Q: A leucine in a loop of this Lactococcus phage tail terminator family protein touches several side chains of the starting nanobody. What surrounds it?

Target: MTALIENICTTFKQIFPNTPAVTELSNDGSFATPLLFVTQQPSQFPRKLGNELMRTSNFDVAYFVDVDSNNLATLSAAGEKIMAEFNMIVDENLKPYAQVINPDWSITDKVGHCTFSVIQRMQDGTSEERFSEGNLDINGGIKK

Starting nanobody: EVQLVESGGGLVQAGGSLRLSCVASGITLSTAMIAWYRQPPGNERDWVATIKGDRIYYADSVKGRFTVSRDNAKNTLYLQMNSLEPEDTATYYCWDYFRNIWGQGTLVTVSS

A model of the two together, with the target as the first chain:
């Protein structure tokens, strides 16, 4: 498991502290709900932007809840919370690690899905393993 | 409306101490995830520490010298900075992760 995927799990644990976030459904395919299941989707081919090479990694976080009477309301509330709070991926020390790009929420077959991207800046093509930490200039805060 | 206001910055000699405050309004700090950052002159903002609930994490460069604490009655977060070095010179900010809101910052200057 890459550090990015581990940090996505850590980040969702901050938003949903009582819900496990996992990358594998290991047992006999059964699992307790609620559960957040993190998968990486196919990556996009790196492309040039100015003098930098950019790689996009795509993810899906599936939110499983009890399928009974309040499923849709629970999923809709979760989607609103994710879209408000899921702005930055943090590491195990809650340090900002990577910026969340184009997050989206949908509900399919009584499962919630948050899809999003992370963009890695690869200077000189030698730092492909490194992801954008997204620091920076989120700087509206200085203006109030 | 949510607002974070830092204070307590100033000029201090190397080896000295200073305590910064971050006063919050419109949010409850005991349930927030708040980080301290600093921006040295002419440089990018560097992460200093994060607090969420009872958990506090520090950057390696400040561990052992800086301490974060929270006074829930005053809805105020503190950064106690000891054994200050000239490299600690920066504008210090607090940041609310969930709302993506920054304070205005408070300048700390450490003279050698």
């Amino acid at each position: 498991m890459t550090a990015l995927i581990e940090n996505i799990c850590t980040t969702f644990k901050q938003i949903f502290p009582n819900t496990p976030a996992v990358t594998e459904l290991s047992n006999d395919g059964s699992f307790a709900t609620p559960l957040l299941f993190v998968t990486q989707q196919p990556s996009q081919f790196p492309r040039k932007l100015g003098n930098e090479l950019m790689r996009t990694s795509n993810f899906d976080v599936a939110y499983f809840v009890d399928v009974d009477s309040n499923n849709l309301a629970t999923l809709s509330a979760a989607g609103e919370k994710i879209m408000a709070e899921f702005n930055m991926i943090v590491d195990e020390n809650l340090k900002p690690y990577a910026q969340v790009i184009n997050p989206d929420w949908s509900i399919t077959d009584k499962v919630g899905h948050c899809t999003f991207s992370v963009i890695q800046r690869m200077q000189d093509g030698t730092s492909e393993e490194r992801f954008s930490e997204g620091n920076l200039d989120i700087n509206g805060g200085i203006k109030k | 409306e949510v607002q974070l206001v830092e204070s307590g910055g100033g000029l201090v000699q190397a080896g000295g101490s200073l305590r910064l405050s971050c006063v919050a309004s419109g949010i409850t700090l005991s349930t927030a995830m708040i980080a301290w950052y600093r921006q040295p002159p002419g440089n990018e903002r560097d992460w200093v520490a994060t607090i969420k609930g009872d958990r506090i994490y520090y950057a390696d460069s400040v561990k052992g010298r800086f301490t974060v604490s929270r006074d829930n009655a005053k809805n105020t977060l503190y950064l106690q900075m000891n054994s200050l070095e000239p490299e600690d010179t920066a504008t210090y900010y607090c940041w609310d992760y969930f709302r993506n809101i920054w304070g205005q910052g408070t300048l700390v200057t450490v003279s050698s």

A: Numbering sequentially along each chain, that is target L94, met by binder M33, T50, K52 and Y57. The binder's CDR3 reaches target Q14, I15, E85, M88, V90 and P96. All structures and outcomes here are computed predictions, untested by experiment.

Q: Does Y97R with F98L weaken or strengthen the predicted association?

A: It weakens it greatly, leaving no reliable pose. Binder Y97 lies against target M88 and V90, and F98 against Q14, I15 and E85. Losing both rings and adding charge probably disrupts this largely nonpolar contact. The start remains the incumbent, the best design so far.

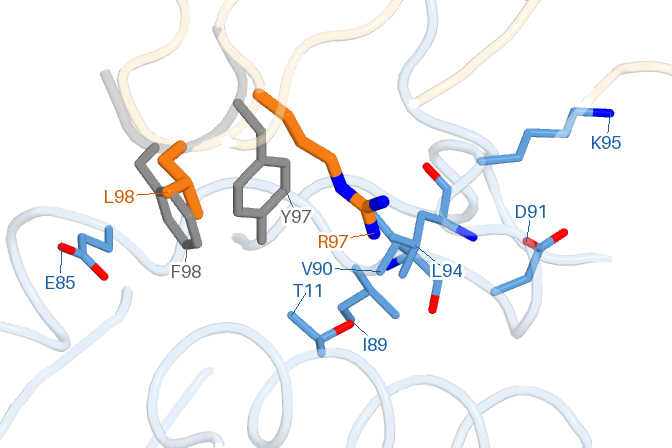
Y97R and F98L overlaid on the earlier pose near target E85, V90 and L94, with old side chains gray, new ones orange and target residues blue. Each close-up shows one of several predicted models, with close polar atoms joined by dashes; some don't hold up in repeat predictions, and the text doesn't count them.

Q: Is the effect of T50L on predicted affinity positive, negative or null?

A: Strongly negative, with no dependable placement. Binder T50, in CDR2, touches target L94 and hydrogen-bonds to its backbone. Leucine lacks the hydroxyl and needs more room, and either could matter.

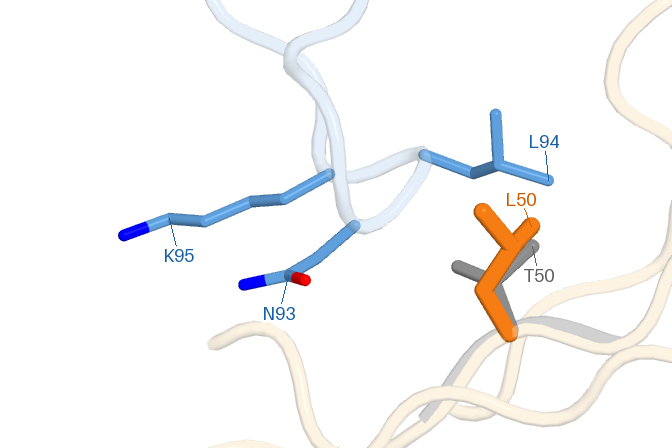
T50L overlaid on the earlier pose, by target N93, L94 and K95.

Q: What verdict would you give R55S with Y97V?

A: Very favourable; predicted binding rises sharply, making this the incumbent. Binder R55 and K52 lose hydrogen bonds to target Q14's side chain. V97 keeps target M88, gives up tyrosine's backbone hydrogen bond and trades V90 for P96. Binder M33 now reaches target V90, F98's backbone bonds to N87, and R99 forms a salt bridge with E85. The smaller valine may let CDR3 settle, though neither mutation is isolated.

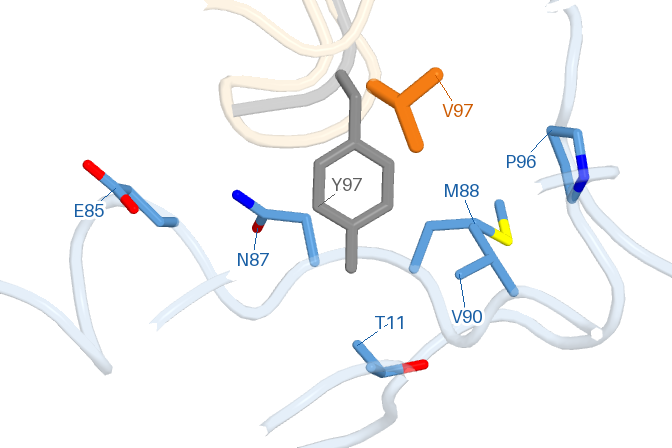
Y97V near target M88, V90 and P96.

Q: Does M33K strengthen or weaken the modelled complex?

A: It weakens it severely, and the pose becomes uncertain. Binder M33, in CDR1, nestles among target Q14, V90 and L94. Lysine probably brings an unpaired charge into that greasy spot.

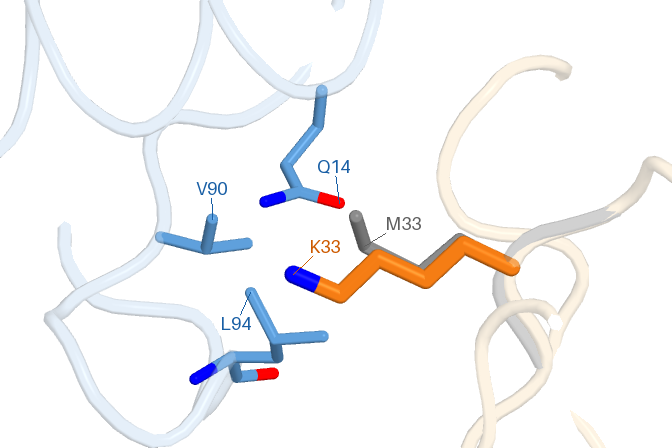
M33K overlaid on the earlier pose, by target Q14, V90 and L94.

Q: Claim: K52Y with R99Q is predicted to bind better than the incumbent. Agree or disagree?

A: Disagree; it is predicted to be far worse. Binder Y52 keeps the hydrogen bond to target Q14's backbone and adds contact with L94. But the new glutamine only grazes target A84 and N87, and the E85 salt bridge disappears. Either mutation could be responsible.

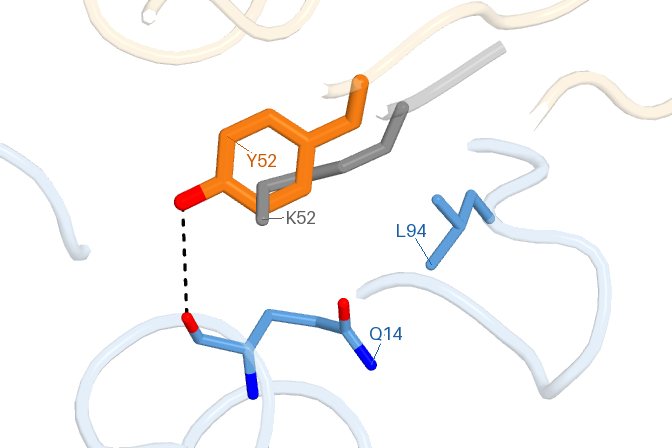
K52Y beside target Q14 and L94.

Q: Does Y57N with N100Y strengthen the binder's hold?

A: No, predicted binding stays roughly level, so neither is kept. Binder N57 loses target L94 but hydrogen-bonds to N93's backbone. Binder Y100 extends beyond target N87 to M88 and Q99, bonding to the backbone of D137 and I138. Gains and losses may cancel.

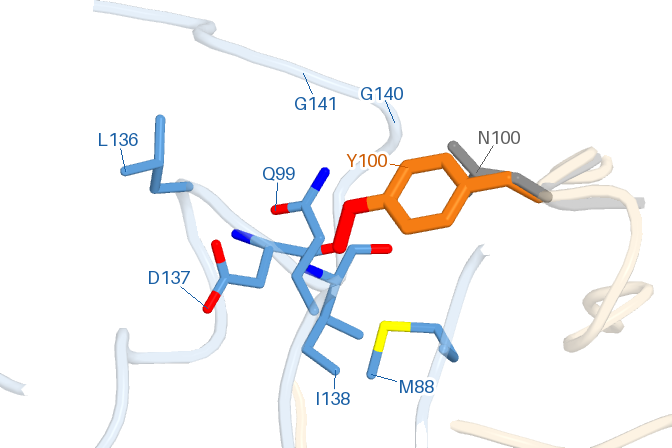
N100Y near target M88, Q99, D137 and I138.

Q: Does F98R weaken or strengthen the association?

A: It weakens it in the prediction. Binder R98 forms a salt bridge with target E85 and bonds to Q14's backbone, but loses the ring's contact with I15. Binder R99 loses its own bridge to E85, so the charge pairing seems merely to move, at the cost of nonpolar contact.

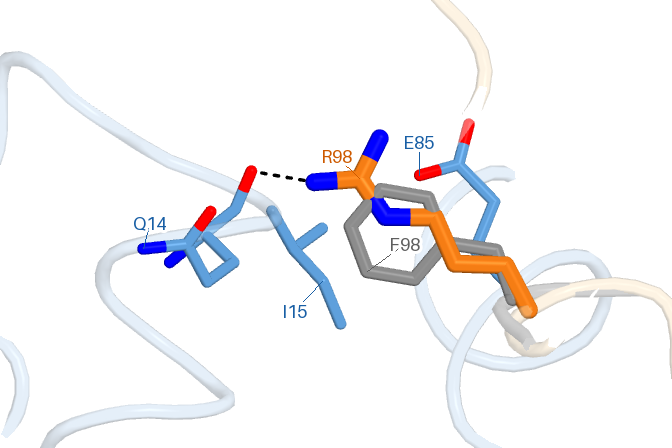
F98R beside target Q14, I15 and E85.

Q: Is the effect of T50M with Y57A positive, negative or null?

A: Strongly negative for predicted affinity, with no trustworthy pose. Methionine cannot replace binder T50's bond to target L94's backbone, and alanine removes the ring covering N93 and L94. Both plausibly loosen the grip on this loop.

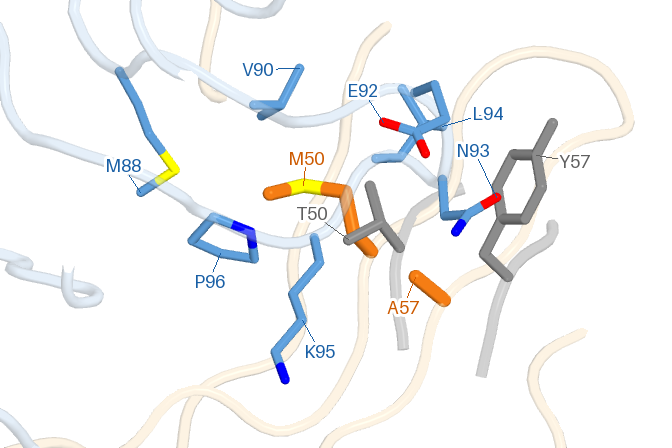
T50M and Y57A by target N93, L94 and K95.

Q: What is the verdict on M33Q with F98S?

A: Very unfavourable; predicted binding drops and no clear pose emerges. Polar groups replace the binder's nonpolar contacts with target V90, L94 and I15, a likely cause, though the mutations' shares are unknown.

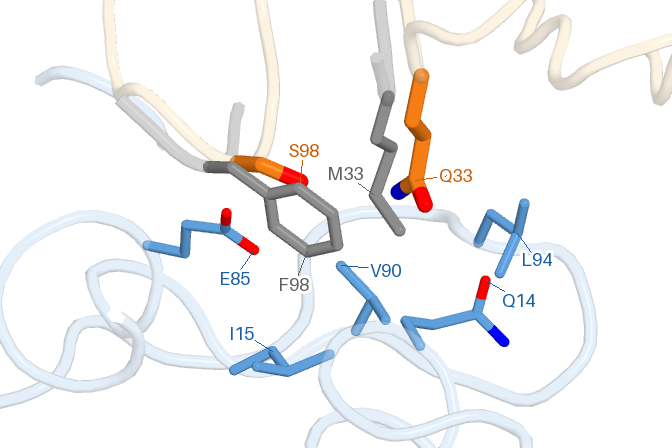
M33Q and F98S near target Q14, I15, V90 and L94.

Q: Does V97A with F98K strengthen or weaken the complex?

A: It is predicted to weaken it greatly, leaving placement uncertain. Alanine offers target M88 and P96 less surface than binder V97, while lysine replaces the ring against I15. The ring may be the greater loss, since F98R alone also fares poorly.

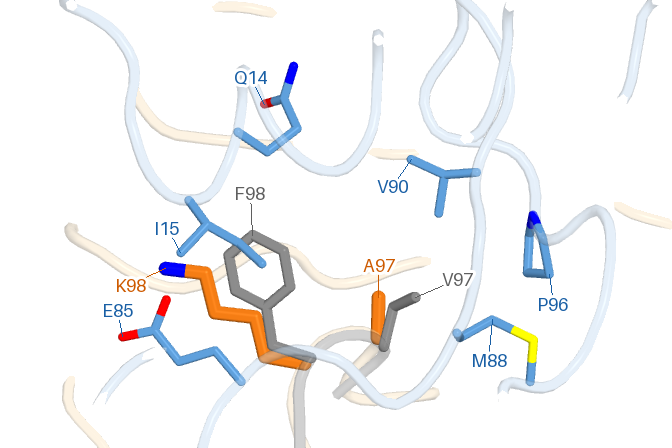
V97A and F98K near target I15, E85, M88 and P96.

Q: Claim: F98W is predicted to outbind the incumbent. Agree?

A: Disagree; its modelled binding is worse. Binder W98 keeps target Q14, I15 and E85, but R99 loses its salt bridge and N100 leaves target N87. The larger ring may displace its CDR3 neighbours.

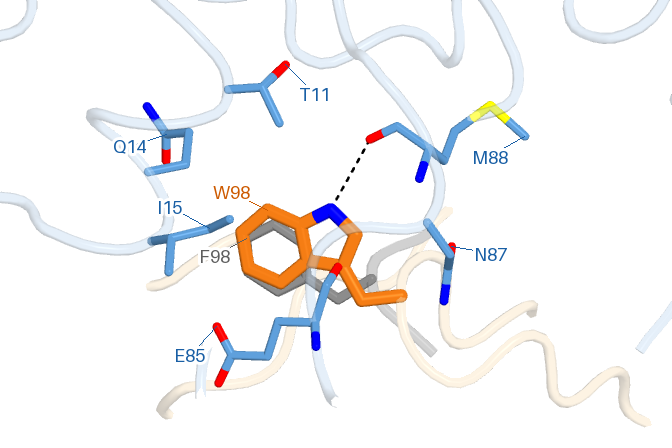
F98W near target Q14, I15, E85 and N87.

Q: Does T50I with K52Y strengthen the hold on the target?

A: No, predicted binding is much weaker, without a credible pose. Isoleucine keeps binder T50's branching but lacks the hydroxyl that bonds to target L94, while tyrosine adds bulk by Q14. This fits the earlier T50 losses without separating the two mutations.

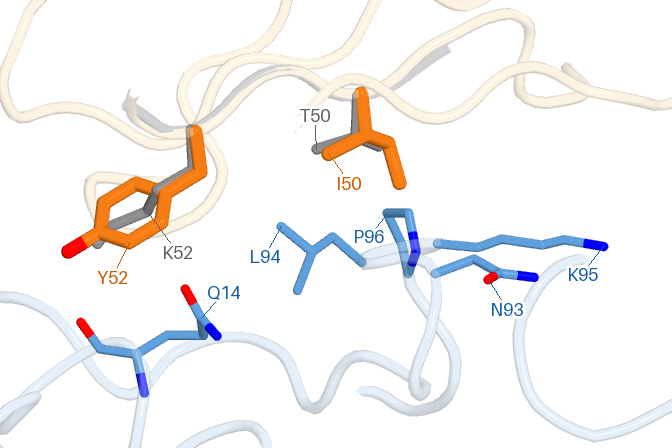
T50I and K52Y overlaid on the earlier pose, by target Q14 and L94.

Q: Does Y57V with V97I weaken or strengthen the association?

A: It weakens the modelled association. Binder I97 touches target M88 and P96 just as valine does, whereas V57 keeps N93 but loses L94. That lost contact is the more visible suspect.

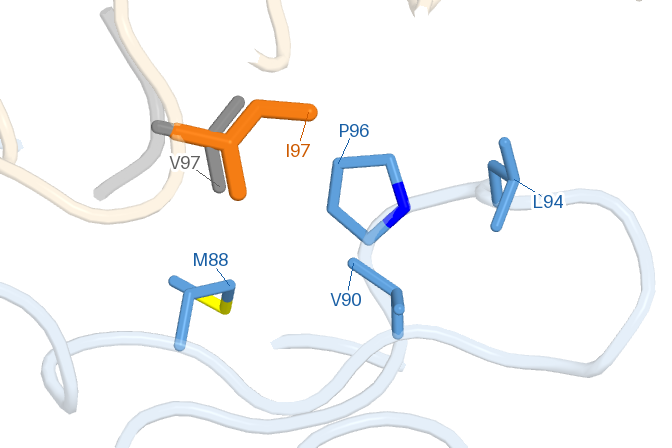
V97I near target M88, V90 and P96.

Q: Is the effect of K52Y alone positive, negative or null?

A: Strongly negative for predicted affinity. The ring lies on target Q14 and L94, but lysine's bond to Q14's backbone goes, as do binder M33's contact with target V90 and R99's salt bridge. Tyrosine keeps that bond in the R99Q design, which also fares badly, so bulk shifting the interface is the likelier explanation.

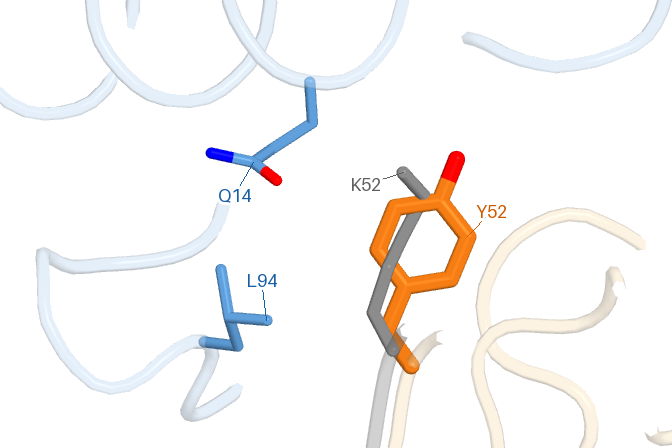
K52Y beside target Q14 and L94.

Q: What verdict would you give W95F?

A: Favourable; predicted binding goes up, and this becomes the incumbent. At the base of the binder's CDR3, F95 keeps tryptophan's contacts with target M88 and P96 but drops I138. A smaller ring may fit more easily, though the contacts alone do not explain the gain.

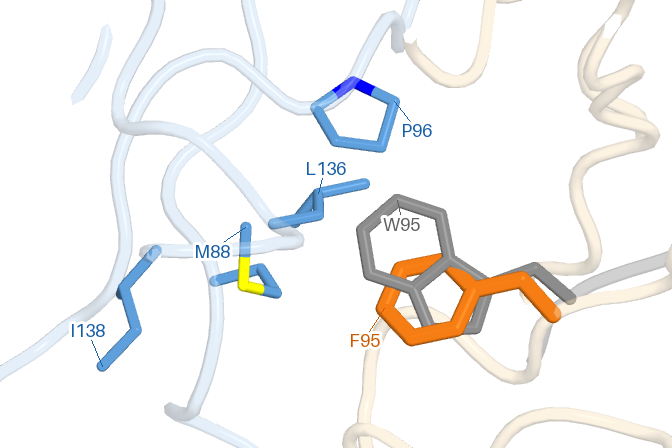
W95F near target M88, P96 and I138.

Q: Does Y57N alone strengthen or weaken the complex?

A: It weakens the predicted complex. Binder N57 again bonds to target N93's backbone and loses L94, while F95 slips off target M88. The hydrogen bond apparently cannot replace the ring, suggesting that N100Y compensates in the earlier pair.

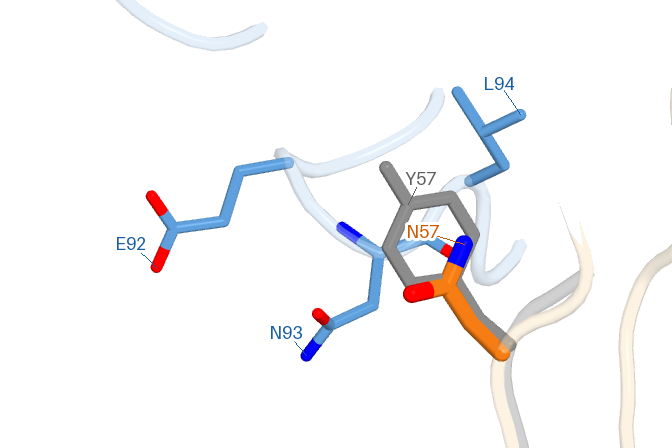
Y57N beside target E92, N93 and L94.

Q: Claim: F95Y is predicted to beat the incumbent. Agree?

A: Disagree; predicted binding is about equal, so F95 stays. Binder Y95 keeps target P96 and loses M88, and its hydroxyl finds no target partner. Either single ring seems adequate.

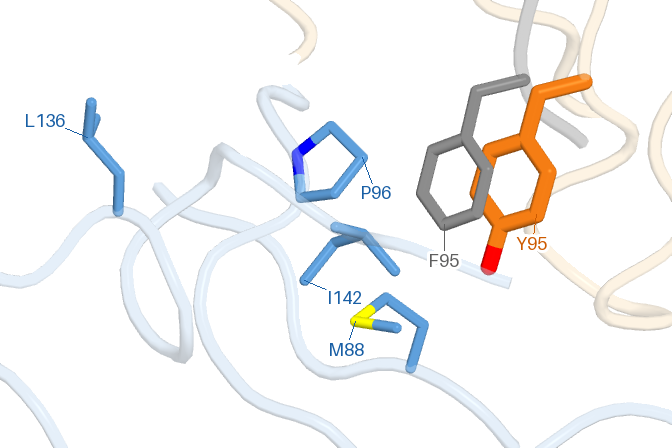
F95Y near target M88 and P96.

Q: Does V97S strengthen the binder's hold?

A: No, predicted binding barely moves, and valine stays. Binder S97 only brushes target N87, M88, V90 and P96, so valine's firmer contact appears dispensable. Small size may matter more here.

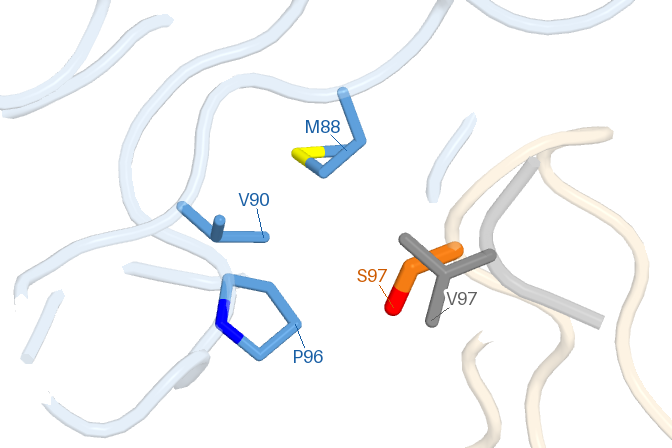
V97S near target M88, V90 and P96.

Q: Which design is best overall?

A: The one carrying R55S, W95F and Y97V, predicted to bind far better than the start, with a confidently modelled interface.

Final nanobody: EVQLVESGGGLVQAGGSLRLSCVASGITLSTAMIAWYRQPPGNERDWVATIKGDSIYYADSVKGRFTVSRDNAKNTLYLQMNSLEPEDTATYYCFDVFRNIWGQGTLVTVSS

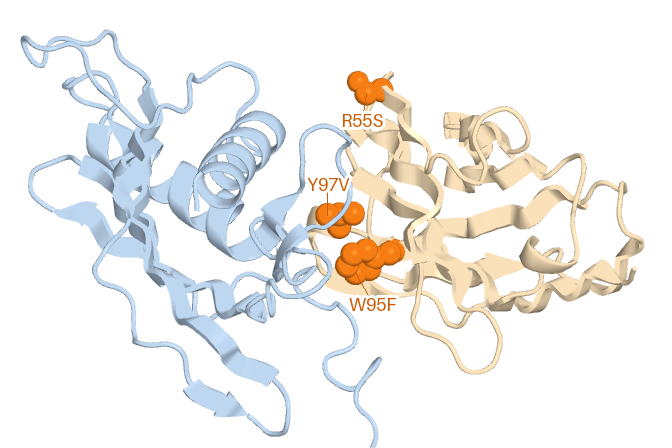
The final complex, target pale blue and binder pale orange, with side chains that differ from the start as orange spheres.

Q: What does this target want from a binder?

A: The predictions favour enclosing target L94 with binder M33's uncharged chain, T50's small hydrogen-bonding side chain and Y57's ring. They favour slender K52 at target Q14's backbone, phenylalanine at binder 98 against target I15, and probably R99 paired with E85. Over target M88 and P96, they prefer a single ring at binder 95 and a small residue at 97. Binder 55 needs no target contact. They disfavour charge at binder 33 or 98, larger nonpolar residues at 50, tyrosine at 52, tryptophan at 98 and giving up the ring at 57 without compensation.